User: The target is a DUF3343 domain-containing protein from Faecousia.

Target sequence: MSQICVTFRSITAAQNAARALERAGLPAQVLRTPRALQEQGCGYCVRAPAEPESIRQLLTAERIAFRRLYRRGADGAWQEAEP

Starting nanobody, numbered sequentially: EVQLVESGGGLVQPGGSLRLSCAASGRTSSIDAMAWFRQAPGQEREFVAGISWSGRSTLYADSVRGRFTNSRDNSKNTLYLQMNSLRAEDTAVYYCAATPFDDAALWGQESEYDYWGQGTLVTVSS

The predicted pose of the binder on its target:
């Protein structure tokens, strides 16, 4: 199962997103954003084992703002998932 | 790709000391924490010690707290494990591992580590 990290500008948004994903049956964790994904104002991410589009649709439906979605590539590097 | 190479294992008497090294190479920007695990014959691999990439945060298994010390040499991308007051139950193959997450709550979980070394054998015998 591929792991997706979603970055957020606030810990409150990250926590809300994790709760929404859990309600939808998707295990989710709030973590510090990995160094390779750091950008200004986005120190927290939510990790979940789901397709990027599923996560994007859920968070949009719940009106939870997020910054970027990242997937781990086959080489272990993070790659941004496009809409 | 990250590569981890352990060294420093060997035979040591009870009460003795040994220092393990783990050299990291490749895409080390993908590493936010590193850890030592160990596996004795017939046992599950168990967490020994973890440390953040910066070296600021450490976590130790209860069985080694006060005897083992993790440290990092940032200039050489190297993790060290200083093992003092060794006991027979410390006999195991010791593995270095690396994870992209700097969250100590995850460090004890083997499944959180993307990169593993091949291990170095430590034998504590009288």
């Amino acid at each position: 199962m591929s792991q997706i990290c979603v970055t957020f500008r606030s810990i409150t948004a990250a926590q809300n997103a994790a709760r929404a994903l859990e309600r939808a049956g998707l295990p989710a964790q709030v973590l510090r954003t990995p160094r390779a994904l750091q950008e200004q104002g986005c120190g927290y991410c939510v990790r979940a084992p789901a397709e990027p589009e599923s996560i994007r649709q859920l968070l949009t439906a719940e009106r939870i703002a997020f910054r970027r979605l990242y997937r781990r590539g086959a080489d272990g590097a993070w790659q941004e998932a496009e809409p | 790709e990250v590569q981890l190479v352990e060294s420093g294992g060997g035979l040591v008497q009870p009460g003795g000391s040994l220092r393990l090294s783990c050299a990291a190479s490749g895409r080390t920007s993908s590493i936010d924490a590193m850890a030592w695990f160990r596996q004795a014959p017939g046992q599950e691999r168990e967490f020994v010690a973890g440390i953040s990439w910066s070296g600021r945060s450490t976590l130790y298994a209860d069985s080694v707290r006060g005897r083992f010390t993790n440290s990092r040499d940032n200039s050489k991308n190297t993790l060290y494990l200083q093992m003092n007051s060794l006991r027979a139950e410390d006999t195991a193959v010791y593995y270095c591992a690396a994870t992209p997450f700097d969250d100590a709550a995850l460090w004890g979980q083997e499944s959180e580590y993307d990169y593993w070394g091949q291990g170095t054998l430590v034998t504590v015998s009288s």

Advisor: All structures and binding outcomes here are computed, not measured.

User: The first design makes p.Pro100Thr and p.Gln109Leu in the binder's CDR3. Pro100 grazes target Pro34, Arg72 and Trp78, while Gln109 has no steady contact. What happens?

Advisor: It is predicted to bind far more weakly, so the starting nanobody remains the parent. No reliable pose emerges, and such sparse original contacts don't explain the loss.

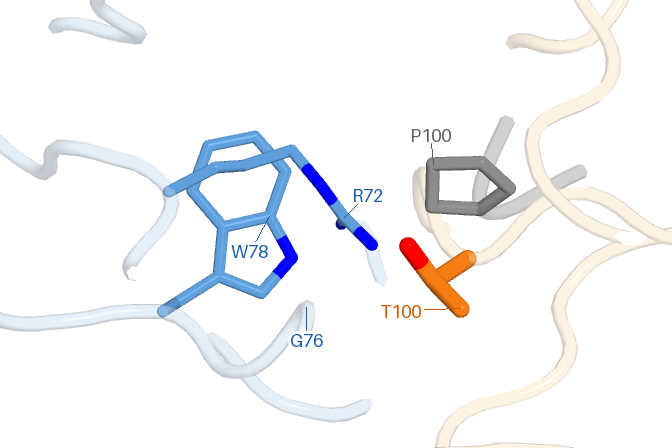
p.Pro100Thr overlaid on the parent's pose near target Arg72 and Trp78, with the old side chain gray, the new orange and target residues blue. Here and below, any dashes link polar atoms that lie close in one sampled model; a bond that most other predictions lack is treated as absent in the text.

User: What about p.Leu106Tyr with p.Glu112Asp? Leu106 rests against target Leu31, and Glu112 forms a salt bridge with target Arg47.

Advisor: The calculation strongly disfavors the pair, and its placement is uncertain. The shorter aspartate may fail to reach Arg47, or tyrosine may crowd the hydrophobic contact.

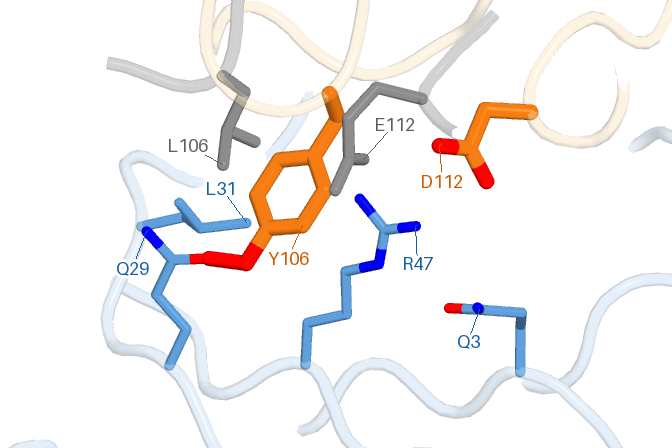
p.Leu106Tyr and p.Glu112Asp with target Leu31 and Arg47.

User: Next come p.Ser30His in CDR1 and p.Tyr115His in CDR3. Ser30 has no consistent contact, and Tyr115 brushes target Arg72, Asp75 and Gly76.

Advisor: This design is predicted to bind more tightly and becomes the parent. His30 lies against target Ala36, Ala77 and Trp78, while His115 keeps the same faint contacts. The ring at position 30 plausibly covers surface that serine cannot reach, though neither change is tested alone.

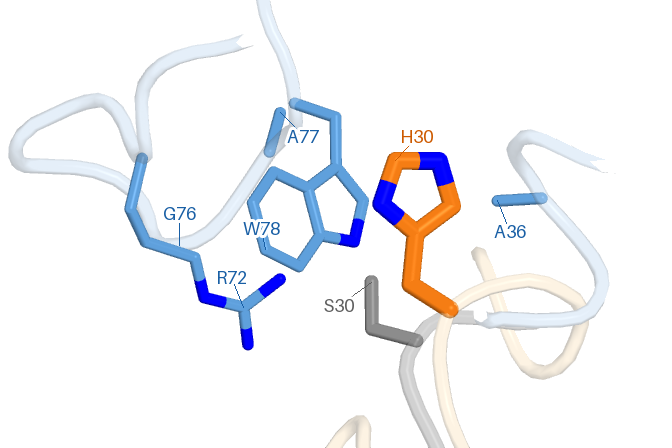
p.Ser30His with target Ala36, Ala77 and Trp78.

User: How do p.Asp102Asn and p.Asp114Gly fare? Asp102 skims target Arg32, and Asp114 makes a salt bridge with target Arg72.

Advisor: They underperform badly in silico and are dropped. No trustworthy pose is found. Each removes a negative charge beside an arginine, which probably costs electrostatic attraction.

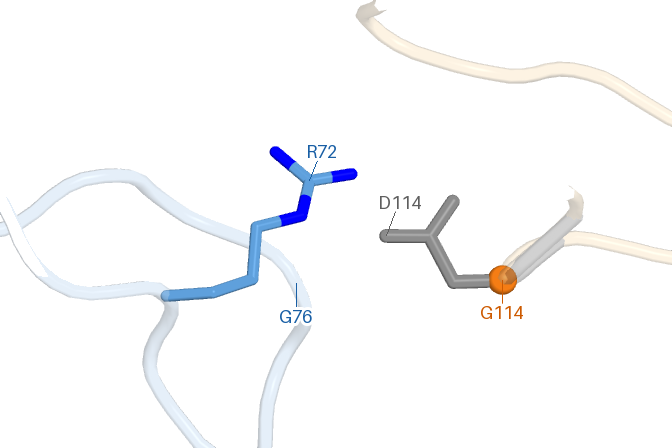
p.Asp114Gly overlaid on the parent's pose, with target Arg72 and Gly76.

User: And p.Pro100Ser with p.Asp103Glu? In this parent, Pro100 sits against target Arg72 and Trp78, and Asp103 against target Leu31.

Advisor: Predicted binding is much weaker, with no settled pose. Serine may offer too little surface to Trp78, or the longer glutamate may fit poorly beside Leu31 despite keeping the charge.

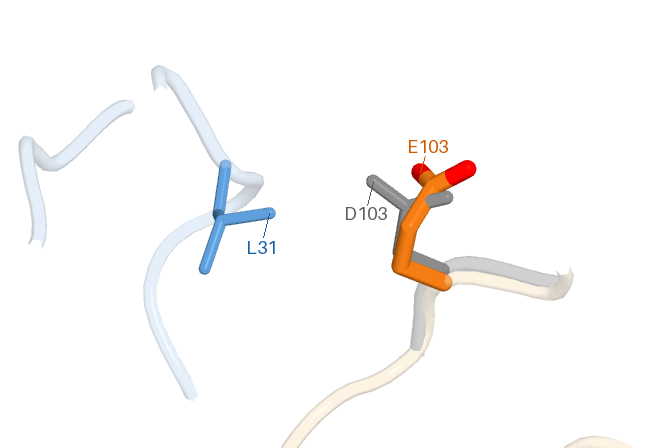
p.Asp103Glu overlaid on the parent's pose, beside target Leu31.

User: In CDR1, Arg27 leans on target Ala77, and Ser29 lightly meets target Arg35 and Ala36. What do p.Arg27Thr and p.Ser29Ala do?

Advisor: The calculation disfavors them heavily, leaving the parent in place. The binding mode becomes unclear. Threonine may be too short to reach Ala77, but these modest contacts hardly account for so large a drop.

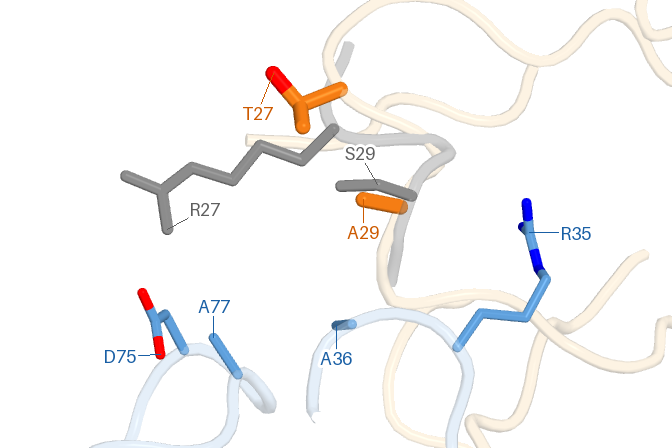
p.Ser29Ala and p.Arg27Thr with target Arg35, Ala36 and Ala77.

User: Consider p.Asp32Glu with p.Asp114Pro. Binder Asp32 nestles against target Pro34 and Arg35, hydrogen-bonding to that arginine's backbone and pairing with its charge. Asp114 pairs with target Arg72.

Advisor: The design is predicted to bind far more weakly and cannot be placed reliably. Glutamate's extra carbon could misalign the hydrogen bond, while proline removes the charge facing Arg72 and constrains the backbone.

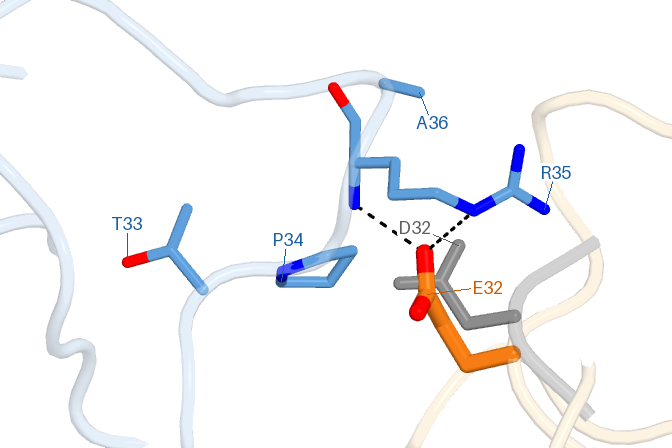
p.Asp32Glu with target Pro34 and Arg35.

User: What of p.Asp114Gln with p.His115Tyr? These replace the partner of target Arg72 and a histidine grazing target Arg72, Asp75 and Gly76.

Advisor: This pair falls far below the parent in silico, without a dependable pose. Glutamine can hydrogen-bond but cannot form a salt bridge. That seems the likelier cause, since the starting nanobody accommodates Tyr115.

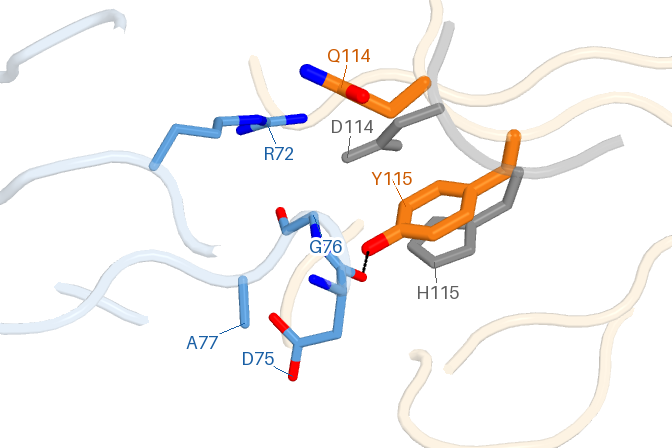
p.His115Tyr and p.Asp114Gln with target Arg72, Asp75 and Gly76.

User: Suppose p.His115Tyr comes with p.Ser29Phe instead. Both old residues touch only lightly: His115 around target Arg72, and Ser29 at target Arg35 and Ala36.

Advisor: That is strongly disfavored by the calculation, and the pose is unresolved. Phenylalanine might distort CDR1. However, both designs restoring Tyr115 lose ground, so His115 may matter more than its contacts suggest.

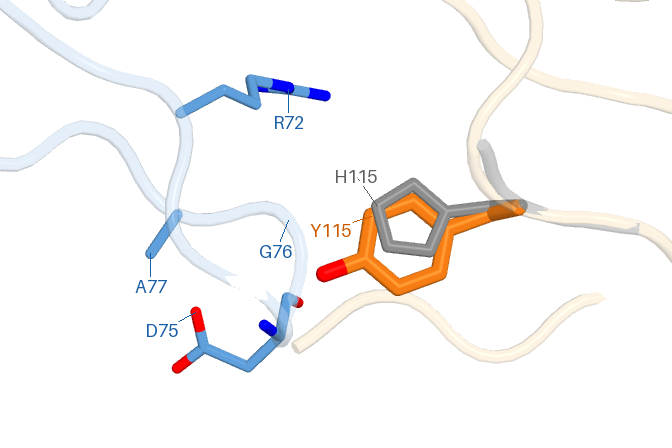
p.His115Tyr overlaid on the parent's pose, near target Arg72, Asp75 and Gly76.

User: How about p.Ser29Gly and p.Asp32Met? Ser29 skims target Arg35 and Ala36, while binder Asp32 contacts target Pro34 and bonds to Arg35.

Advisor: Much weaker binding is predicted, with no clear pose. Methionine lacks the oxygens that can accept a hydrogen bond from the target's backbone, and glycine may loosen the loop.

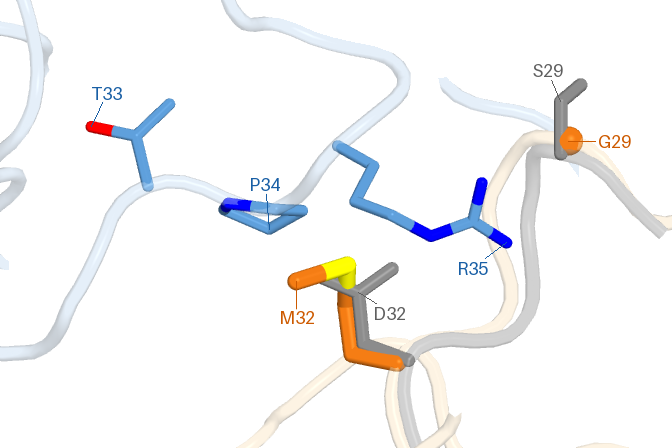
p.Asp32Met and p.Ser29Gly overlaid on the parent's pose, with target Pro34 and Arg35.

User: Then there is p.Asp32Leu with p.Pro100Tyr, changing the residue at target Pro34 and Arg35 and the one against target Arg72 and Trp78.

Advisor: The design underperforms by a wide margin in silico, and its orientation is uncertain. Leucine approximates aspartate's shape without its polarity, and tyrosine's rigid ring may be too bulky beside Trp78.

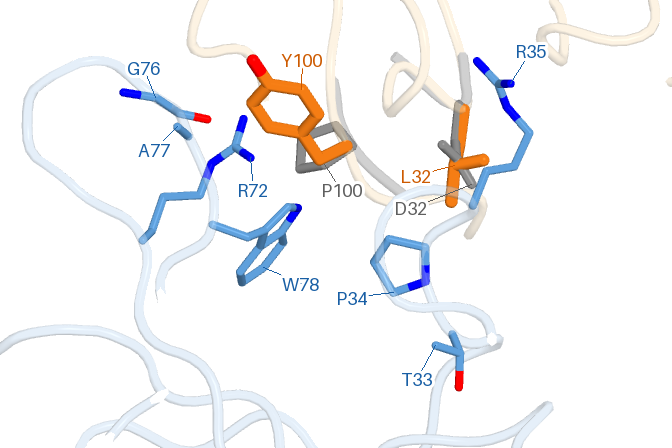
p.Pro100Tyr and p.Asp32Leu overlaid on the parent's pose, with target Pro34, Arg35, Arg72 and Trp78.

User: What follows from p.Ser29Arg and p.Asp32Pro? Ser29 brushes target Arg35, and binder Asp32 holds it by a hydrogen bond and salt bridge.

Advisor: The calculation disfavors this sharply and yields no credible pose. Removing an acid and adding a base near Arg35 may turn attraction into repulsion. Proline could also reshape CDR1.

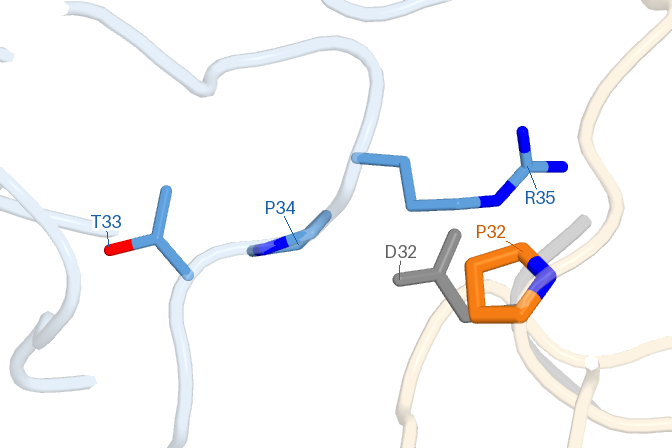
p.Asp32Pro overlaid on the parent's pose, with target Pro34 and Arg35.

User: Binder Phe101 fits against target Cys5, Leu31, Pro34, Arg47 and Trp78, and Asp114 pairs with target Arg72. What about p.Phe101Met plus p.Asp114Ala?

Advisor: Together they are predicted to bind much more weakly, with no firm placement. Methionine is hydrophobic but may not fill this patch as a flat ring does. Alanine also gives up the salt bridge, so the effects cannot be separated.

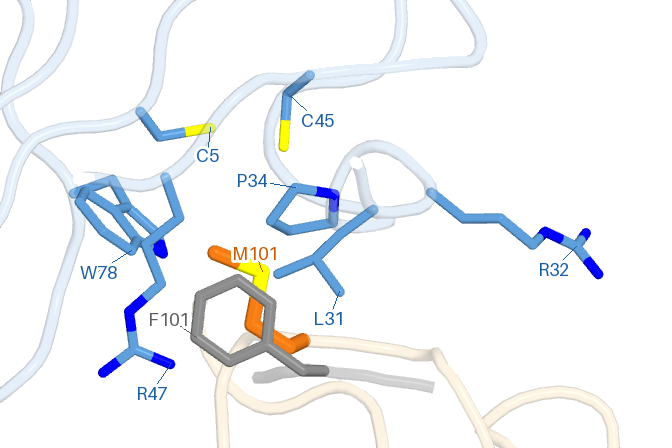
p.Phe101Met with target Cys5, Leu31, Pro34, Arg47 and Trp78.

User: And p.Asp32Phe with p.Phe101Arg? Binder Asp32 bonds to target Arg35, while Phe101 covers the patch around target Leu31 and Trp78.

Advisor: In silico, the design underperforms severely and has no convincing pose. Arginine would bring positive charge into a largely nonpolar site beside target Arg47, and phenylalanine cannot replace aspartate's hydrogen bond.

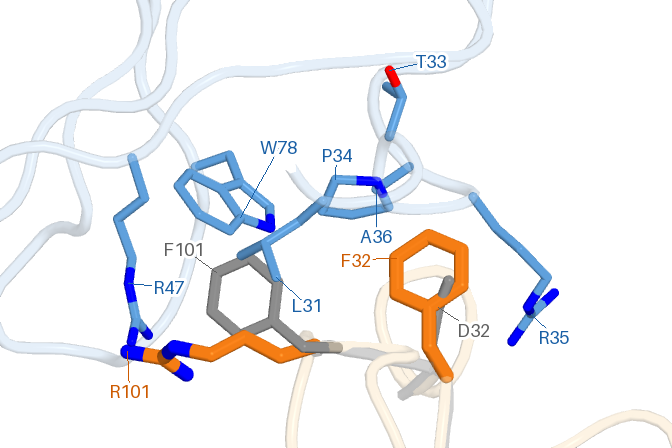
p.Phe101Arg and p.Asp32Phe overlaid on the parent's pose, with target Leu31, Arg35, Arg47 and Trp78.

User: How do p.Pro100Gln and p.Asp102Glu compare? Pro100 rests on target Arg72 and Trp78, and Asp102 just reaches target Arg32.

Advisor: The calculation favors this design, which becomes the parent. Glu102 lies along target Arg32 and forms a salt bridge with it. Binder Asp103 also gains contact with that arginine and a hydrogen bond to its backbone. Gln100 only grazes target Pro34, Arg72, Gly76 and Trp78, and binder Asp32 loses its salt bridge to Arg35.

Glutamate's longer reach is a plausible reason for the gain, although the changes aren't separated. Proline is evidently not required at position 100.

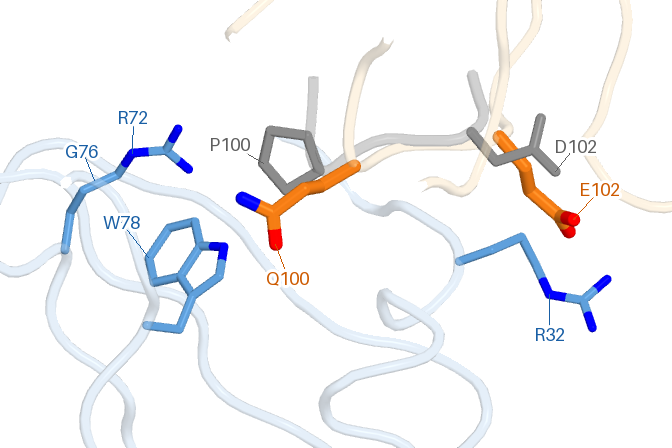
p.Pro100Gln and p.Asp102Glu with target Arg32, Arg72 and Trp78.

User: What about p.Asp32Asn and p.Phe101Ile? Binder Asp32 still contacts target Pro34 and Arg35, keeping its hydrogen bond, and Phe101 covers the patch around target Leu31 and Trp78.

Advisor: Predicted binding is far weaker than the parent's, and the pose is doubtful. Asparagine could in principle keep the hydrogen bond, so suspicion falls more on isoleucine, which is smaller and branched. The lost charge may also count.

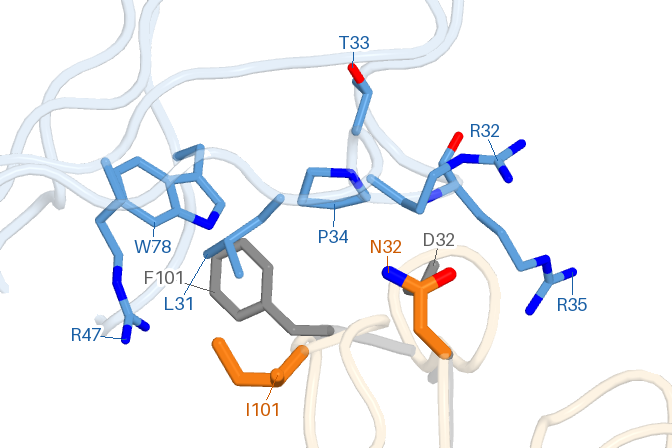
p.Phe101Ile and p.Asp32Asn overlaid on the parent's pose, with target Leu31, Pro34, Arg35 and Trp78.

User: And if p.Phe101Ile is paired with p.Asp103Ile? Phe101 occupies that same patch, while Asp103 touches target Leu31 and Arg32 and hydrogen-bonds to the latter's backbone.

Advisor: This underperforms greatly in silico and is dropped, again lacking a reliable pose. Isoleucine at 103 might suit Leu31, but its side chain cannot hydrogen-bond. The repeated loss with Ile101 is consistent with a preference for the aromatic ring.

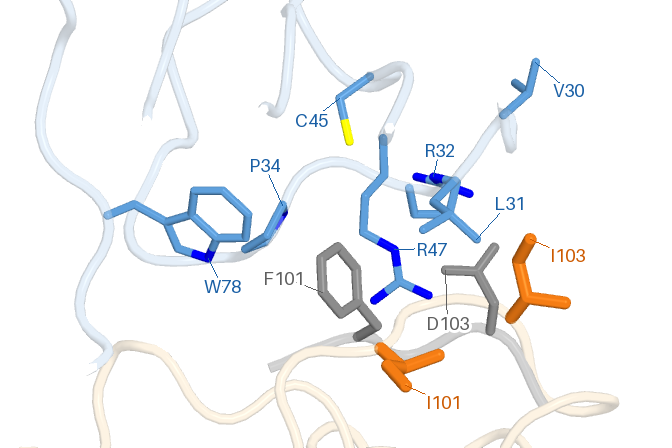
p.Phe101Ile and p.Asp103Ile overlaid on the parent's pose, with target Leu31, Arg32, Arg47 and Trp78.

User: Which design is best overall?

Advisor: The one carrying p.Ser30His, p.Pro100Gln, p.Asp102Glu and p.Tyr115His. It is predicted to bind far more tightly than the starting nanobody, with moderate confidence in the modelled interface.

Its sequence is: EVQLVESGGGLVQPGGSLRLSCAASGRTSHIDAMAWFRQAPGQEREFVAGISWSGRSTLYADSVRGRFTNSRDNSKNTLYLQMNSLRAEDTAVYYCAATQFEDAALWGQESEYDHWGQGTLVTVSS

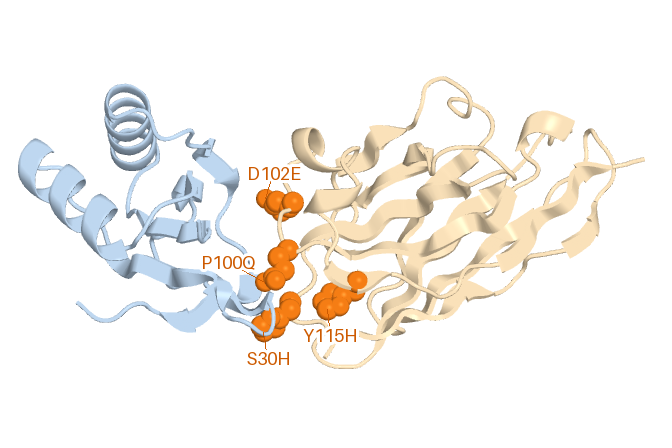
The final complex, with the target pale blue, the binder pale orange and side chains that differ from the start as orange spheres.

User: What does this target want from a binder?

Advisor: The predictions favor an aromatic ring surrounded by acidic side chains. Binder Phe101 covers target Cys5, Leu31, Pro34, Arg47 and Trp78, with binder Leu106 adding hydrophobic contact at Leu31. Binder Glu102, Glu112 and Asp114 pair with target Arg32, Arg47 and Arg72, respectively.

Short acids appear suited to hydrogen-bonding with the target's backbone: binder Asp32 at Arg35, and binder Asp103 at Arg32. Target Arg35 is also held by backbone hydrogen bonds involving binder Thr28 and Ile31, and by contact with binder Trp53. At the edges, the favored design has His30 against target Ala36, with Gln100 and His115.

The predictions argue against neutralizing these acids, assuming that aspartate and glutamate are interchangeable, or removing the ring at 101. Every design replacing binder Ser29 is also disfavored, despite its faint contacts. Because all changes come in pairs, each single-position preference remains an inference.